An aspartate on a short helix is the landmark of this site, the last in a run of acidic residues that lies beside a patch of leucines and arginines. It belongs to the target, a thioredoxin family protein from a Thermoleophilia bacterium, and the binder is a nanobody. Every structure and every effect on binding described here is computed, not measured.

Target: MTSLAPTHTSAPTHTSTETRTATPLLLLFGSKTSGQARRLDGFVAHVVQRRHNHGTFRYRIVDIEDRPDLFDRFHVTDVPTLLVIDDGRVQGRLVGFHQPKAVEELLTPWLH

Starting nanobody: QVQLQESGGGLVQAGGSLRLSCAASGTIDNVDYTGWYRQAPGKERELVASITSSGYAYYADSVKGRFTISRDNAKNTVYLQMNSLKPEDTAVYYCAVLLRESGDIFLTKRYWGQGTQVTVSS

Numbering runs sequentially along each chain and follows no antibody scheme. At the start, the binder's CDR2 gathers around that aspartate, Asp72, while CDR1 lies against the target's Asp66, Pro68 and Asp69. CDR3 reaches across the target's Arg67 toward Leu25, Leu27 and Leu70. Each candidate is made from the incumbent, the best design so far, and compared with it.

K109R is predicted to make the binder neither tighter nor looser than the starting design. Neither lysine nor arginine keeps up a contact with the target from this CDR3 position, and the charge is the same. The starting design remains the incumbent.

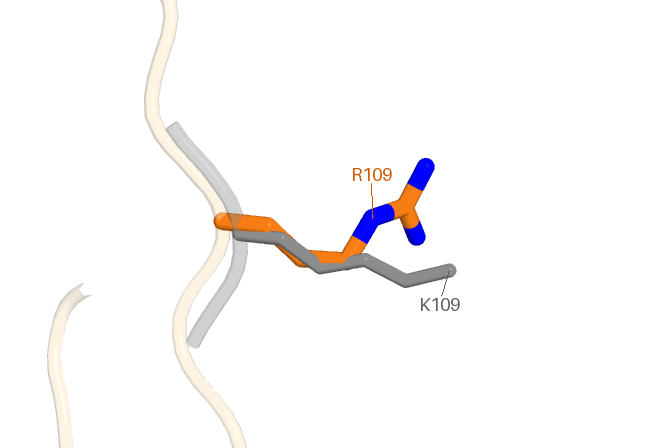
K109R with the old binder laid onto the new pose, the old side chain gray and the new one orange; target residues, blue in these close-ups, are too distant to appear here. Only one of the repeated predictions is pictured each time, with dashes for its possible hydrogen bonds; only those that persist from model to model count as bonds in the text.

The predicted effect of Y56K is stronger binding. In CDR2, lysine rests against the target's Asp72 as tyrosine did, but it brings a positive charge that plausibly suits the carboxylate. A salt bridge also appears between the binder's Asp32 and the target's Arg67, so some of the benefit may be indirect. This candidate becomes the incumbent.

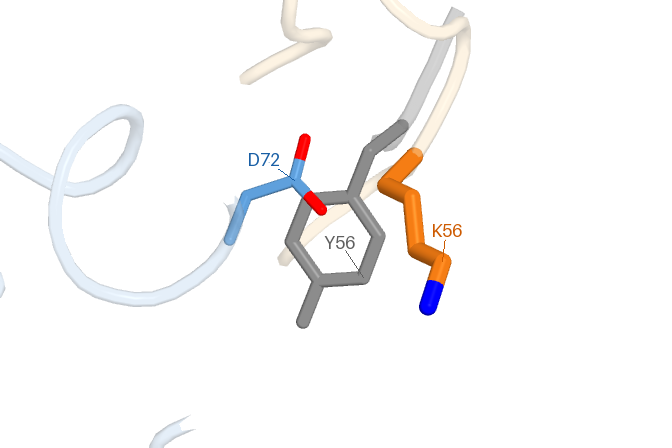
Y56K beside the target's Asp72.

In the K56S variant, the binder's predicted hold on the target is weaker. Serine makes a hydrogen bond to Asp72, where lysine only packed, but the positive charge goes, as does the bridge from the binder's Asp32 to Arg67. Charge seems to be worth more here than the hydroxyl of either serine or tyrosine, and Lys56 stays.

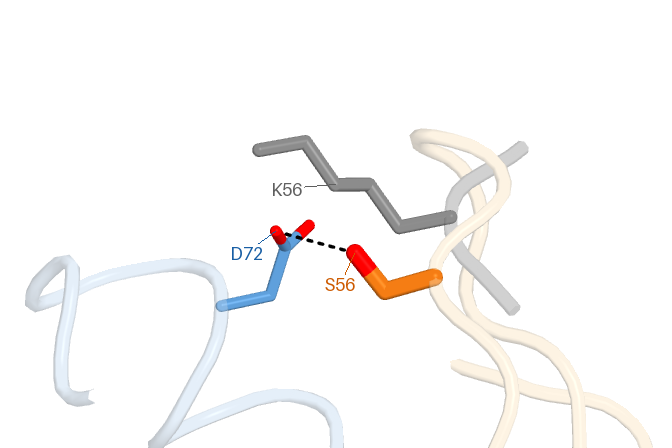
K56S beside the target's Asp72.

The T52S variant is one to drop, since it is predicted to bind far worse. The binder's Thr52, in CDR2, lies against the target's Asp69 and Asp72 and hydrogen-bonds to the latter. Serine keeps the hydroxyl, yet the complex can no longer be modelled with confidence. Threonine's methyl group may fill a small space and hold the hydroxyl in position.

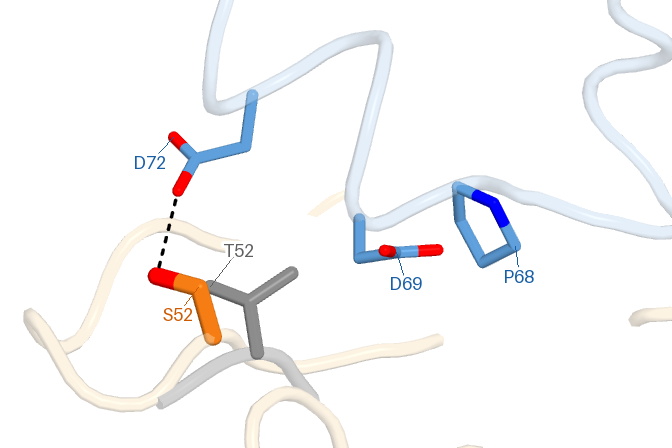
T52S with the target's Pro68, Asp69 and Asp72.

Introduced into the incumbent, Y33G is expected to impair binding. This CDR1 tyrosine covers the target's Pro68 and Asp69 and hydrogen-bonds to the backbone of Asp66, whereas glycine makes no lasting contact. The pose shifts, bringing the binder's Ile105 against Arg73 and breaking the bridge from its Asp32 to Arg67. The ring probably helps set how the nanobody sits, and it is retained.

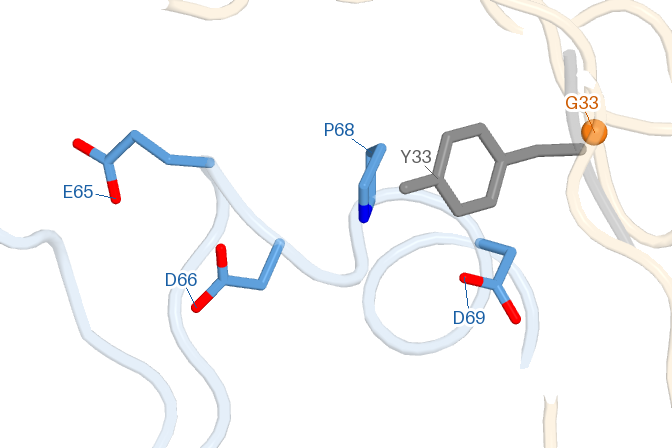
Y33G with the target's Glu65, Asp66, Pro68 and Asp69.

Y58A is predicted to leave the binder about as tight as the incumbent. Cutting this CDR2 tyrosine back to alanine removes its packing against the target's Ile64 and puts nothing in its place. That contact apparently contributes little in this design, but with no gain the mutation is not carried forward.

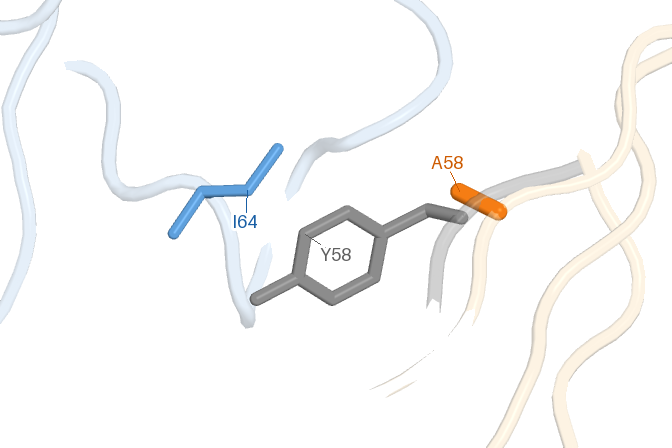
Y58A beside the target's Ile64.

With I105F, modelled binding gets neither stronger nor weaker. Both residues hydrogen-bond through the CDR3 backbone to the target's Arg67 and lie against Leu70 and Phe74. The larger ring also reaches Arg73, to no evident advantage. Either hydrophobic side chain seems to serve, and the incumbent keeps isoleucine.

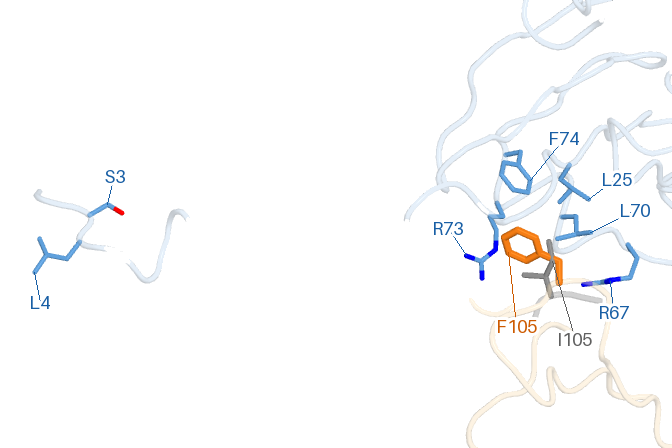
I105F among target residues including Arg67, Leu70, Arg73 and Phe74.

In the L98I variant, the computed hold on the target is far weaker. The binder's Leu98, in CDR3, leans on the target's Arg67, and with isoleucine there is no reliable bound arrangement to inspect. Since the two are isomers, shape is the likely cause: a branch next to the backbone could spoil the fit against the arginine or disturb the loop. Leucine stays.

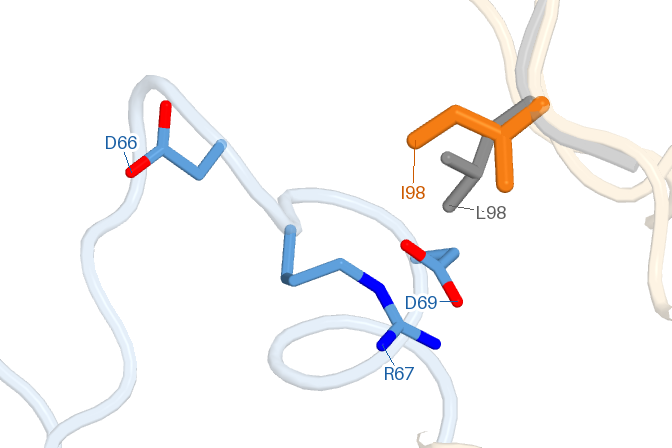
L98I laid onto the earlier design's pose, with the target's Asp66, Arg67 and Asp69.

The R110Y variant is discarded, with much poorer predicted binding. The binder's Arg110, in CDR3, donates a hydrogen bond to the backbone of the target's Asp66, while the tyrosine variant cannot be placed with any certainty. A rigid, neutral ring may be a poor substitute for a flexible cation beside this acidic loop.

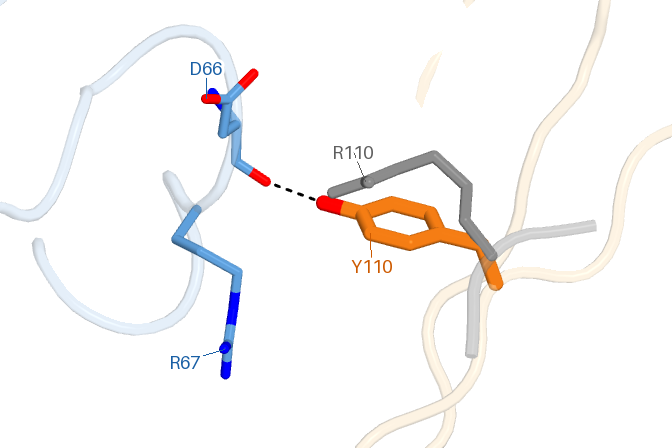
R110Y with the target's Asp66 and Arg67.

R110K is expected to make a tighter binder than the incumbent. Lysine gives up the hydrogen bond and only grazes the target's Glu65 and Asp66, so that bond is evidently dispensable. Elsewhere, the binder's Tyr33 gains packing against Asp66, and its Tyr58 meets Pro68 and hydrogen-bonds to the backbone of Asp72. Perhaps the slimmer cation preserves the charge match while letting the rest of the interface settle. The new incumbent carries both Y56K and R110K.

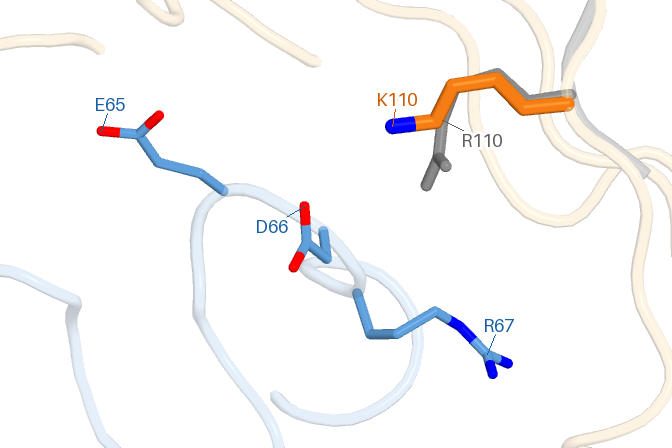
R110K with the target's Glu65, Asp66 and Arg67.

The predicted effect of T52K is a large loss of binding. Threonine's close fit against the target's Asp69 and Asp72, with its hydrogen bond, gives way to a complex too uncertain to interpret. Lysine has a suitable charge for these neighbours but is probably too long for the space. Taken with the serine result, this suggests that the position needs threonine's particular shape, and Thr52 is kept.

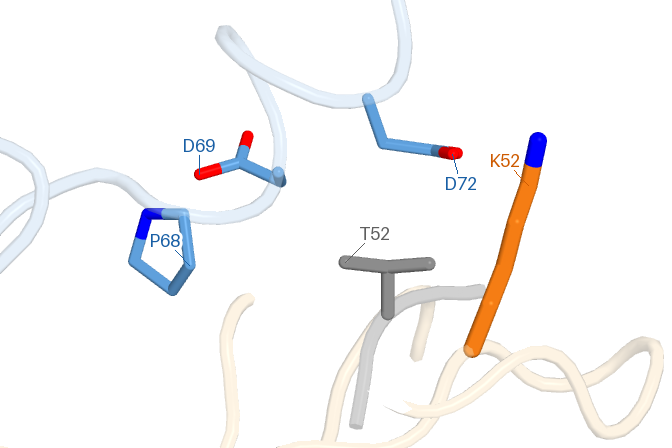
T52K with the target's Pro68, Asp69 and Asp72.

In the D32L variant, the binder's modelled grip is stronger. Asp32, in CDR1, has a salt bridge to the target's Arg67 but also presses its negative charge against Asp69. Leucine keeps the packing on Asp69 with neither charge interaction, so relief of the repulsion may outweigh the lost bridge. The binder's Thr52 meanwhile trades packing on Asp69 for Pro68, and its Tyr37 and Tyr58 lose hydrogen bonds to the backbones of Glu65 and Asp72, respectively. D32L joins the incumbent.

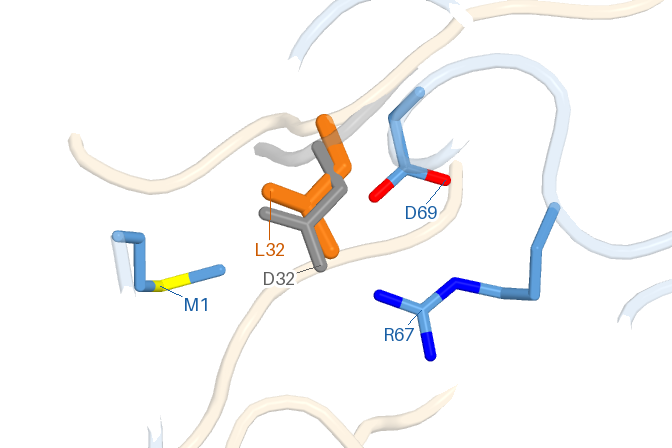
D32L with the target's Met1, Arg67 and Asp69.

The G103S variant brings no predicted gain or loss. This CDR3 glycine just brushes the target's Thr2, and serine has no persistent partner. So faint a contact presumably matters little, and the incumbent stands.

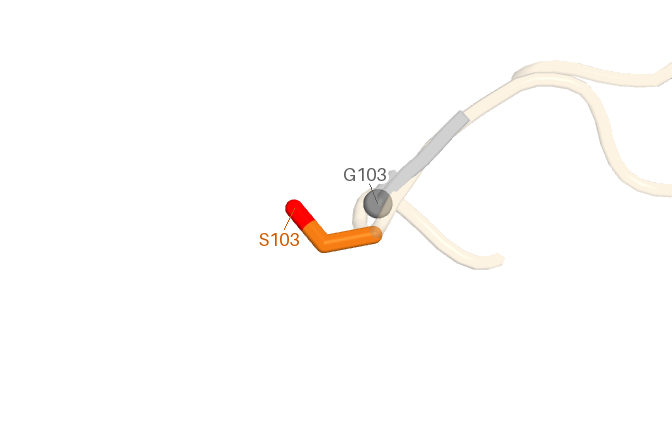
G103S, with no target residue near enough to draw.

Placed in this binder, D29I has essentially no computed effect on binding. Like D32L, it replaces a CDR1 aspartate with a hydrophobic residue, but here neither side chain engages the target. Removing a negative charge does not appear to help in itself, and Asp29 remains.

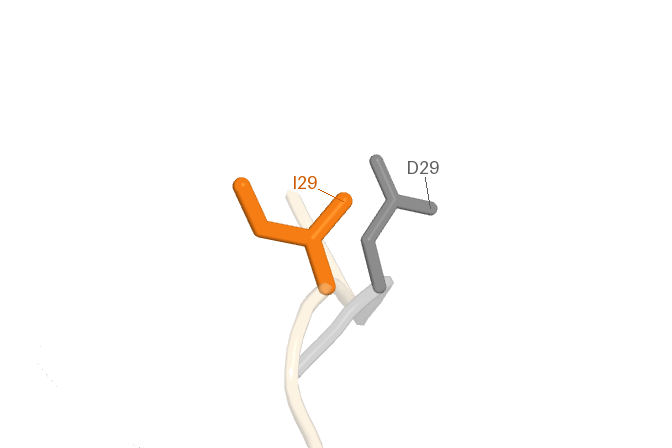
D29I, with no target residue near enough to draw.

L99Q is expected to make the binder no tighter and no looser than the incumbent. Neither leucine nor glutamine holds on to the target from this CDR3 position. The binder's Tyr58 picks up packing against Phe71 and a hydrogen bond to the backbone of Asp72, but these bring no apparent benefit, and the mutation is left behind.

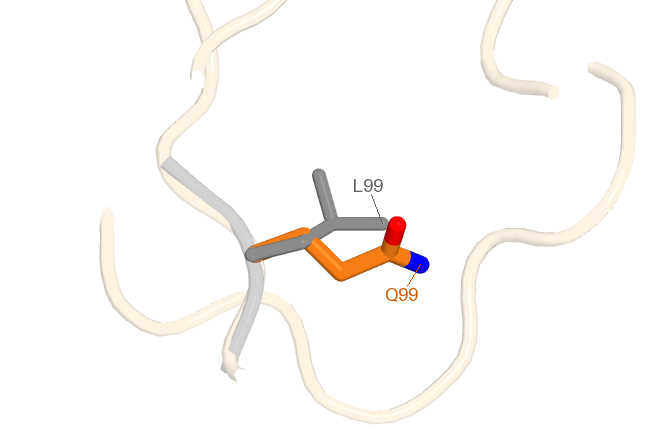
L99Q, with no target residue near enough to draw.

The expected effect of A57L is much weaker binding. Neither residue at this CDR2 position makes a stable contact with the target, so its own contacts do not explain the result. The pose moves, however: the binder's Thr52 leaves Pro68, its Asp104 loses a salt bridge to Arg58, and its Phe106 comes off Leu70. The extra bulk may distort the nanobody locally and so change its seating. Alanine is retained.

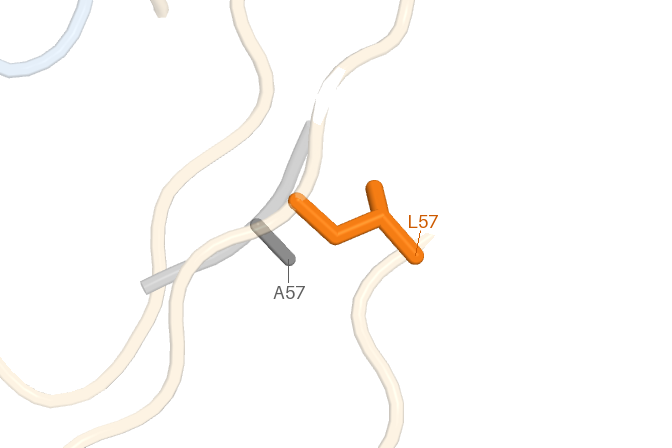
A57L, with no target residue near enough to draw.

The F106Q variant is set aside, as it is predicted to bind far less well. The binder's Phe106, in CDR3, nestles among the target's Leu25, Leu27, Arg60 and Leu70, and with glutamine no convincing complex emerges. A polar amide probably cannot replace an aromatic ring on this largely nonpolar surface.

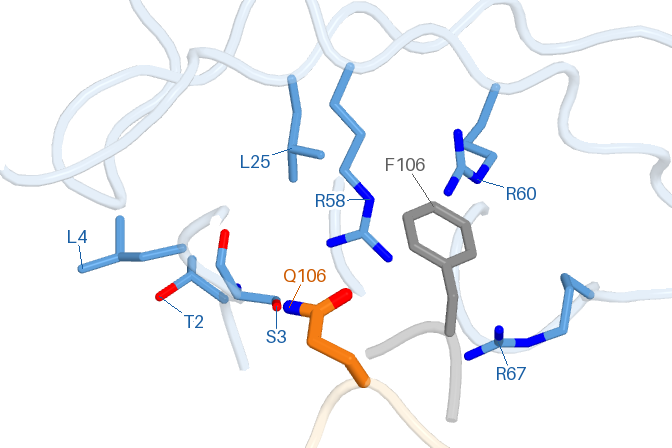
F106Q laid onto the earlier design's pose, with target residues including Leu25, Arg58, Arg60 and Arg67.

The best design overall carries D32L, Y56K and R110K. It is predicted to bind far better than the starting nanobody, and its interface is modelled with confidence.

Final nanobody: QVQLQESGGGLVQAGGSLRLSCAASGTIDNVLYTGWYRQAPGKERELVASITSSGKAYYADSVKGRFTISRDNAKNTVYLQMNSLKPEDTAVYYCAVLLRESGDIFLTKKYWGQGTQVTVSS

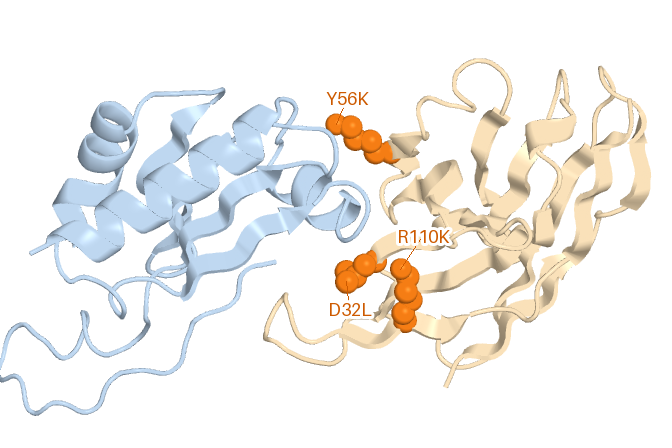
The whole final complex, with the target pale blue, the binder pale orange and the side chains changed by D32L, Y56K and R110K as orange spheres.

Against this target, the predictions favor a binder that combines closely fitting side chains with charges suited to the acidic stretch from Glu65 to Asp72. The fit appears to rest on the binder's Tyr33, an aromatic ring with a hydroxyl, over Asp66, Pro68 and Asp69; Thr52, small and branched, hydrogen-bonded to Asp72; Leu98 against Arg67; and Phe106 in the leucine patch. Around these, the predictions prefer lysine at binder positions 56 and 110, and a neutral leucine at 32 over an aspartate facing Asp69. Position 105 accepts isoleucine or phenylalanine, and 58 can do without its ring in the design where that is tried.

They disfavor stripping the rings from binder positions 33 or 106, altering the shape of 52 or 98 even subtly, adding bulk at 57, and putting serine at 56 or tyrosine at 110. An extra hydrogen bond or salt bridge is not enough by itself to improve predicted binding, and a positive charge near the target's acids seems to help only where the side chain also fits.